Q: A phenylalanine on a loop of the target, a DUF7352 domain-containing protein from Oceanospirillaceae, sits among the helices of a 75-residue minibinder.

The target sequence is MKAIHKYRLEASESLSILHLRQGFRIVRFEYLVAERGLFLWVEEPLRADIPQVEVAFKVALTGKPVAMHYEYRDTALDPFGGEGYHLYQVKEKAAYQALQPAA

The starting binder is SEEDENAEPSPAQERFIAQLREVARREGPREALRLIRLIFRDKTGGREPSREELRRYRRVRAAFLRQVREEEARQ

The two are predicted to dock like this:
Amino acid sequence: MKAIHKYRLEASESLSILHLRQGFRIVRFEYLVAERGLFLWVEEPLRADIPQVEVAFKVALTGKPVAMHYEYRDTALDPFGGEGYHLYQVKEKAAYQALQPAA
Amino acid sequence: SEEDENAEPSPAQERFIAQLREVARREGPREALRLIRLIFRDKTGGREPSREELRRYRRVRAAFLRQVREEEARQ
Repeated sequence: MKAIHKYRLEASESLSILHLRQGFRIVRFEYLVAERGLFLWVEEPLRADIPQVEVAFKVALTGKPVAMHYEYRDTALDPFGGEGYHLYQVKEKAAYQALQPAA
Repeated sequence: SEEDENAEPSPAQERFIAQLREVARREGPREALRLIRLIFRDKTGGREPSREELRRYRRVRAAFLRQVREEEARQ
């Protein structure tokens, strides 16, 4: 069995840390007006034998830099326009470098 | 001013207005207007908003009110 869970995130300089079941899938990242906040919907396995892992996310405004090894996942548009909230999953630098050609 | 308010909403603004209209259907248009102000305050954090931020705020508010009035006229 699996389900979609909803998590509140903050647009800050700090990373957002979630505990998610291995095999999770990001479904949607959106600003919810009625709840005045940014939310992430994640599909997760419900099996007790599947461990939770610590997953770090960065929410960056349009034009703000992130490290090259962060993986883009989704964008939530600013309610008033002009900017977006861009969601990146923090990946290990070693995993990113393994995908690069040898320099 | 009124020219800024008459400008077409962006796709992001349209999605925001759609959510505001759902709040208006459930809680009334006054509650949706309150949320517009609160969300704008959240965004600015209490600092003086820029002229561009004010233009976007006014555009969203005006477009929301126009769409609510249009919906009411279809009743």

How do they meet?

A: That residue is target Phe80, and binder helices 2, 3 and 4 gather around it. Helices 2 and 3 also cover a neighboring target patch of Tyr31, Val33, Ala34 and Arg36. All structures and binding effects here are computed predictions, not experimental measurements.

Q: With the starting binder as the reference, what does Gln13Glu + Asp42Ala do?

A: Gln13, on helix 2, hydrogen-bonds to the backbone of target Phe80, and Asp42, on helix 3, forms a salt bridge with target Arg36. The mutant is predicted to impair binding severely. It cannot be placed reliably on the target, so loss of either polar contact is only a plausible cause.

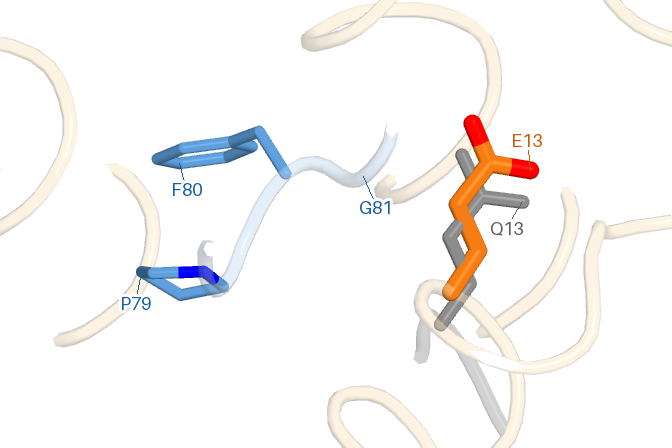
Gln13Glu is shown near target Pro79, Phe80 and Gly81, with the old side chain gray, the new one orange and the target blue. In every panel, a dashed line is a polar contact in that particular model; some don't hold up in repeat predictions, and the text doesn't count them.

Q: What about Ala12Met + Gln19Tyr + Val60Trp?

A: Ala12 grazes the target around Leu77, Gln19 touches target Val33 and hydrogen-bonds to its backbone, and Val60, on helix 4, meets target Phe80. Predicted binding is greatly reduced, and no dependable complex emerges. All three side chains grow, so crowding is possible.

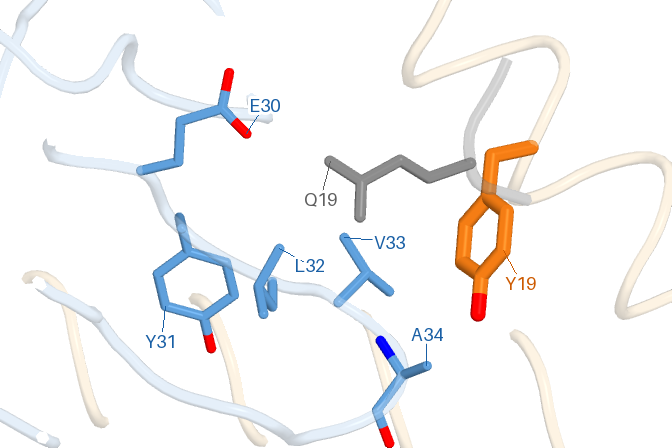
Gln19Tyr is shown beside target Glu30 through Ala34.

Q: And Ala12Tyr + Phe16Tyr?

A: Ala12 makes only glancing contact, while Phe16, a turn along helix 2, lies against target Val33, Pro79 and Phe80. Predicted binding is essentially unchanged, and the reference stays. Both tyrosines hydrogen-bond to the backbone of target Leu77, and Tyr16 gains target Tyr31 but leaves Phe80. The gains and losses may cancel.

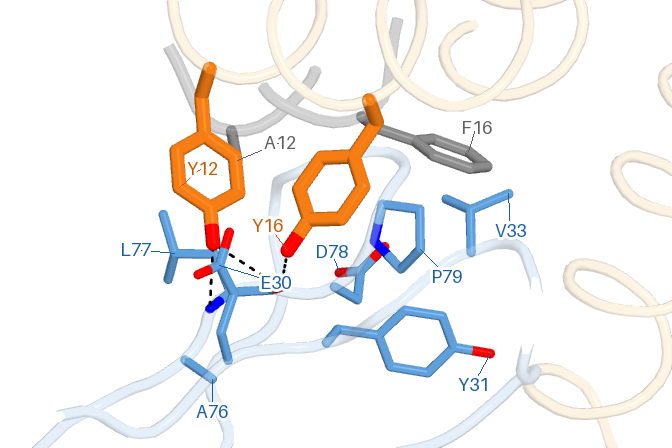
Phe16Tyr and Ala12Tyr appear with target residues including Tyr31, Val33, Leu77 and Pro79.

Q: How does Leu35Gln + Leu38Phe fare?

A: Both helix 3 leucines rest against target Arg36. The pair is computed to be highly unfavorable. No trustworthy arrangement shows why, though the arginine's hydrocarbon stem may suit leucines better than a polar amide or a rigid ring.

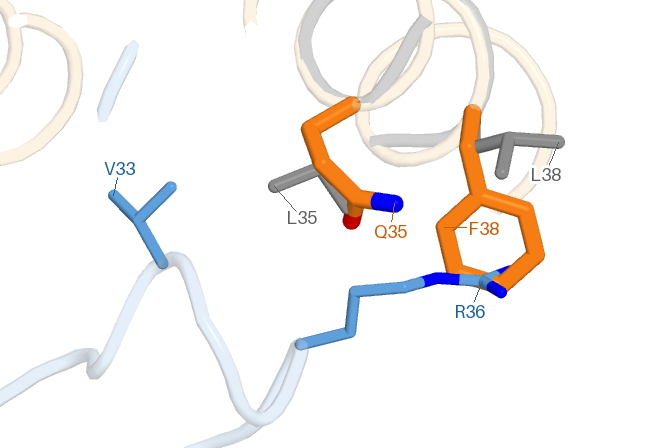
Leu35Gln and Leu38Phe are overlaid on the reference pose near target Val33 and Arg36.

Q: What happens with Phe16Met + Ile39Val?

A: Phe16 touches target Val33, Pro79 and Phe80, and Ile39, on helix 3, touches target Tyr31, Val33, Arg36 and Phe80. This mutant is predicted to improve binding and becomes the reference. Met16 keeps the ring's partners, while Val39 retains only Tyr31 and Phe80. A flexible chain and a smaller neighbor may settle more easily into this hydrophobic patch, although their contributions are not separated.

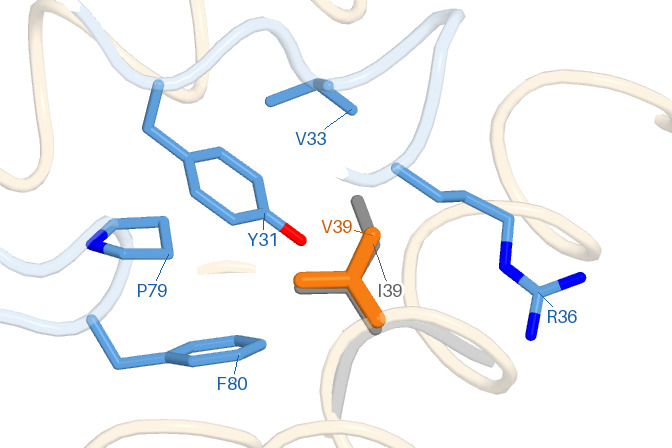
Ile39Val is shown among target Tyr31, Val33, Arg36, Pro79 and Phe80.

Q: What does Leu35Ile + Phe40Tyr do?

A: On helix 3, Leu35 contacts target Arg36 and Phe40 contacts target Phe80. The change is expected to hurt considerably. Ile35 switches to target Val33, and Tyr40 stays on Phe80. Elsewhere, binder Gln13 loses its hydrogen bond, Arg56 leaves target Gly81, and Tyr57 leaves Phe80. The altered branching or added hydroxyl may shift how the helices sit around the loop.

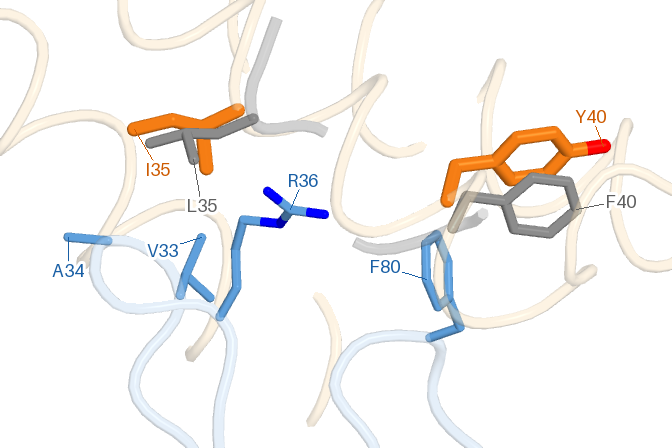
Leu35Ile and Phe40Tyr appear with target Val33, Ala34, Arg36 and Phe80.

Q: And Arg34Glu + Ile36Ala?

A: Both are on helix 3, where Arg34 has no lasting target contact and Ile36 leans on target Phe80. Predicted binding stays about level, so neither replacement is kept. Glu34 also finds no partner, Ala36 only brushes Phe80, and binder Arg41 comes near the like-charged target Arg36. Ile36 seems dispensable, unless the charge reversal compensates for its loss.

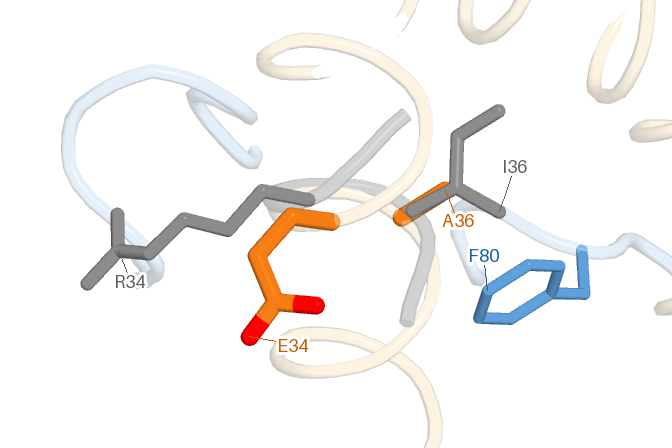
Ile36Ala and Arg34Glu are shown with target Phe80.

Q: What about Met16Trp + Asp42Tyr?

A: Met16 sits against target Val33, Pro79 and Phe80, and Asp42 pairs with target Arg36. The mutant is predicted to weaken binding sharply, and its placement is uncertain. Tryptophan may be too large here, and tyrosine cannot supply the aspartate's charge.

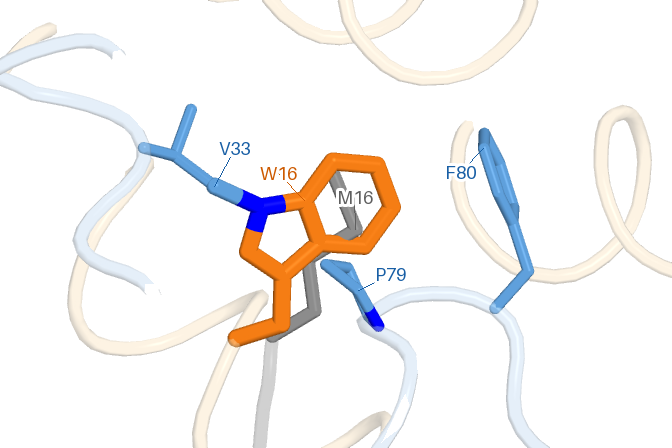
Met16Trp is shown beside target Val33, Pro79 and Phe80.

Q: How does Met16Phe + Val39Ile + Asp42Glu compare?

A: Met16 and Val39 share target Phe80, and Asp42 bridges to target Arg36. Restoring the two starting residues while lengthening the acid is computed to be unfavorable. Glu42 keeps the salt bridge, Phe16 keeps the methionine's partners, and Ile39 adds target Val33, Arg36 and Pro79. Broader contact need not mean a better fit, and undoing the earlier gain could account for the result.

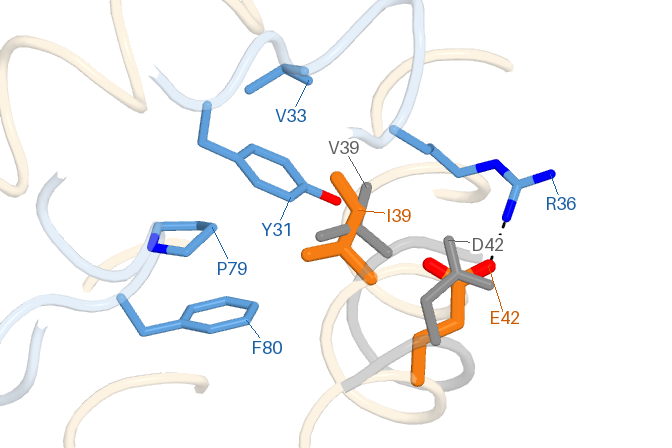
Val39Ile and Asp42Glu appear with target Tyr31, Val33, Arg36, Pro79 and Phe80.

Q: What happens with Met16Phe + Thr44Leu?

A: Met16 lies between target Val33 and the Phe80 loop, while Thr44, on helix 3, has no stable partner on the target. Predicted binding is reduced. Phe16 touches the same residues and Leu44 stays uninvolved, but binder Arg15 loses a salt bridge to target Glu30, and binder Arg41 approaches target Arg36. This suggests that methionine suits position 16 better, though Leu44 could contribute indirectly.

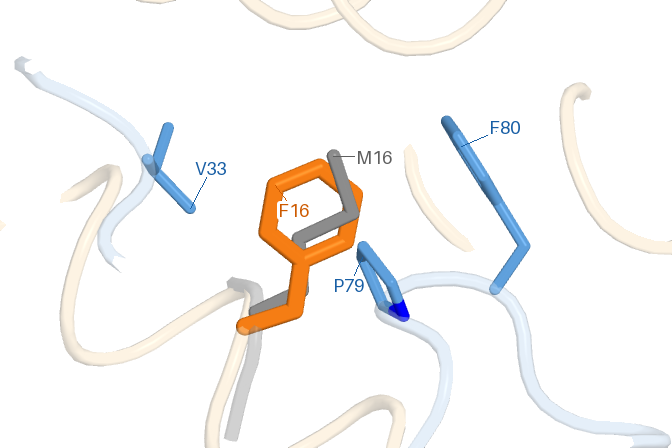
Met16Phe is shown against target Val33, Pro79 and Phe80.

Q: And Leu38Met + Lys43Pro?

A: Leu38 touches target Arg36, and in this reference Lys43 forms salt bridges with target Asp78 and Glu83 while lying against Phe80. These replacements are expected to hurt badly. No reliable pose results, but proline removes the charge and probably distorts helix 3.

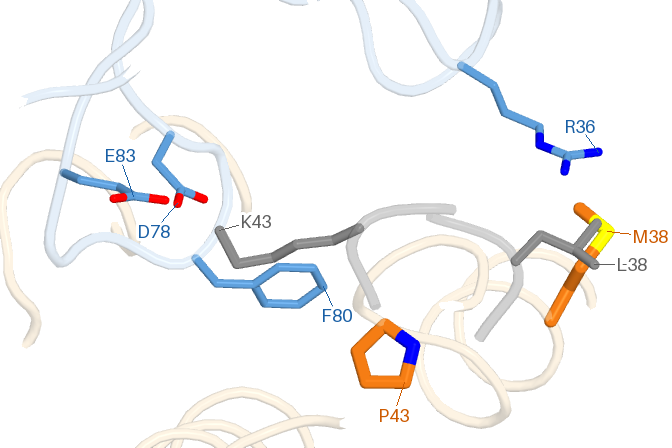
Lys43Pro and Leu38Met are overlaid on the reference pose with target Arg36, Asp78, Phe80 and Glu83.

Q: What does Gln19Lys + Arg56Trp do?

A: Gln19 hydrogen-bonds to the backbone of target Tyr31 and Val33. Arg56, on helix 4, covers target Phe80 and Gly81 and hydrogen-bonds to the glycine's backbone. The mutant is predicted to impair binding greatly. Its geometry is unresolved, though it may forfeit backbone bonds on both sides of the site.

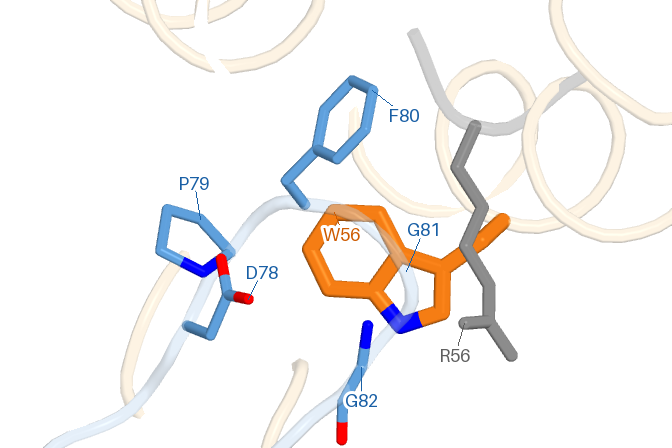
Arg56Trp is shown beside target Asp78 through Gly82.

Q: What about Gln13Glu + Met16Phe?

A: Gln13 bonds to the backbone of target Phe80, which Met16 also touches. The pair is predicted to weaken binding. Glu13 merely skims the loop, Phe16 keeps the same partners, and binder Val23 leaves target Ala34. Charged glutamate lacks the amide's hydrogen-bond donor, which may explain the lost bond. Still, other Met16Phe mutants fall similarly, hinting that Asp42Ala matters in the steeper drop with Gln13Glu + Asp42Ala.

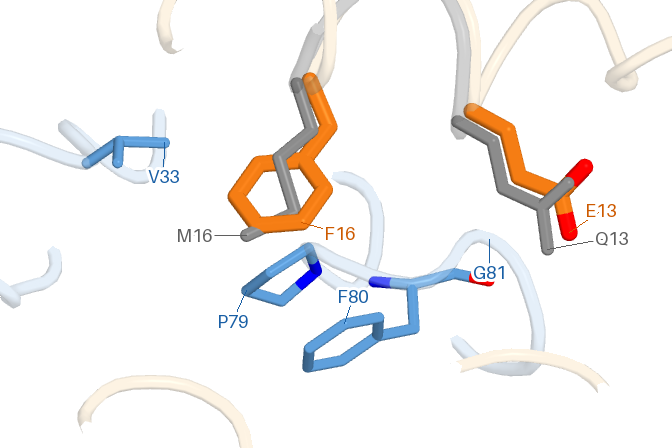
Met16Phe and Gln13Glu appear with target Val33, Pro79, Phe80 and Gly81.

Q: How does Asn6Arg + Ala12Val + Arg59Ile fare?

A: Ala12 rests on target Leu77 in this reference, while Asn6 on helix 1 and Arg59 on helix 4 make no consistent target contact. Predicted binding is improved, and this mutant becomes the reference. Val12 reaches target Leu77, Pro79 and Gly81, although binder Gln19 and Arg56 lose their hydrogen bonds to target Tyr31 and Gly81, respectively. Fuller packing along the loop is a reasonable explanation, but Arg6 and Ile59, still off the interface, may help indirectly.

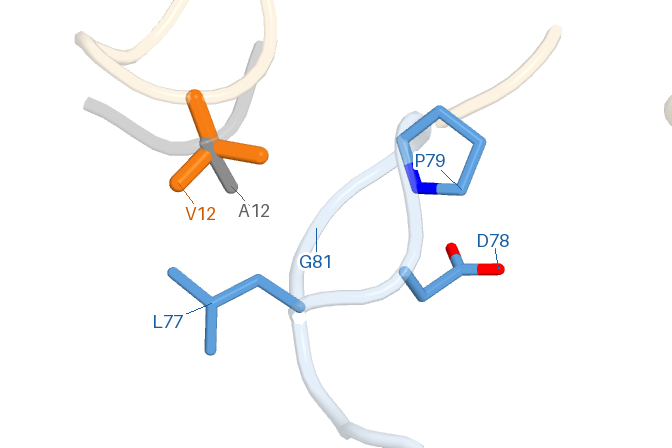
Ala12Val is shown with target Leu77, Asp78, Pro79 and Gly81.

Q: And Asp42Arg + Tyr57Met?

A: Asp42 pairs with target Arg36, and Tyr57, on helix 4, flanks target Phe80. The combination is computed to be strongly unfavorable. Arg42 trades the salt bridge for a bond to the Arg36 backbone and lies near the positive target Arg8. Met57 still meets Phe80, binder Glu31 picks up Arg36, and binder Leu20 leaves target Val33. The reversed charge is a likely burden, though losing the aromatic ring may also count.

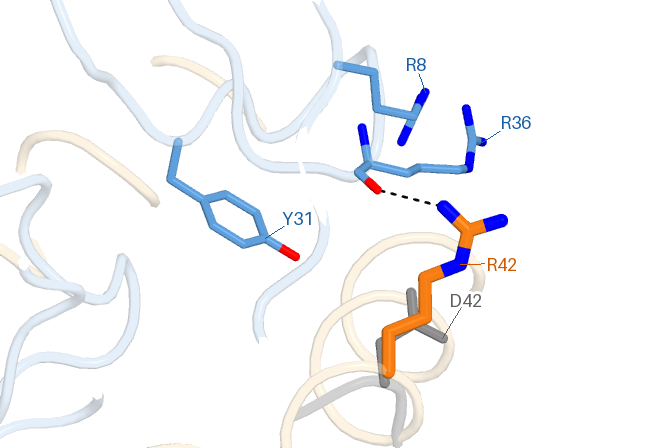
Asp42Arg is shown near target Arg8, Tyr31 and Arg36.

Q: What happens with Gln13Ile + Lys43Arg + Arg56Met?

A: Gln13 bonds to the backbone of target Phe80, Lys43 pairs with target Asp78 and Glu83, and Arg56 lies along target Phe80 through Gly82. Predicted binding is greatly reduced. Ile13 loses contact, Arg43 keeps Asp78 and touches Phe80 but misses Glu83, and Met56 retains only Phe80. Binder Gln19 regains its bond to target Tyr31, apparently too little to offset a looser hold on the loop.

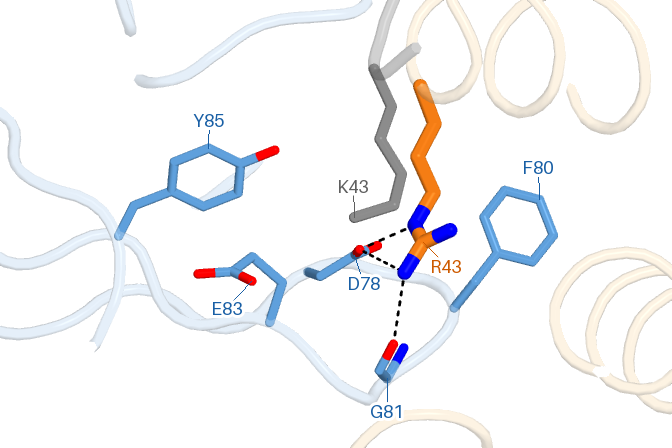
Lys43Arg appears with target Asp78, Phe80, Gly81, Glu83 and Tyr85.

Q: Which design comes out best overall?

A: It carries Asn6Arg + Ala12Val + Phe16Met + Ile39Val + Arg59Ile. Its interface is modelled with confidence, and predicted binding is much improved over the start.

Its sequence is SEEDERAEPSPVQERMIAQLREVARREGPREALRLIRLVFRDKTGGREPSREELRRYRIVRAAFLRQVREEEARQ

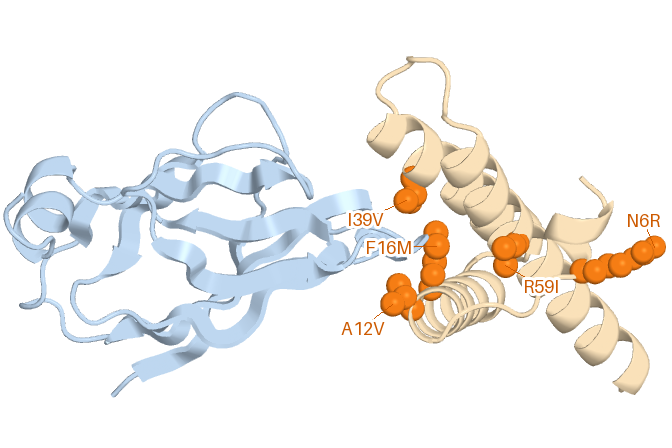
The whole final complex shows the target in pale blue and the binder in pale orange, with side chains that differ from the start as orange spheres.

Q: What does this target want from a binder?

A: The predictions favor a hydrophobic enclosure for target Phe80, built from binder Met16, Ile36, Val39, Phe40, Tyr57 and Val60. Moderate size appears useful, with methionine at 16 and valines at 12 and 39. Binder Gln19, Leu20 and Val23 cover target Val33 and Ala34, while Leu35 and Leu38 support target Arg36.

Around that core, they favor a hydrogen-bonding amide at binder position 13, an acid at 42 facing target Arg36, lysine at 43 for target Asp78 and Glu83, and arginine at 56 along the loop. They disfavor mutants with new bulky aromatics at 19, 38, 56 or 60, tryptophan at 16, Ile35 with Tyr40, proline at 43, or no acid at 42. Because every mutant combines replacements, each single-position preference remains an inference.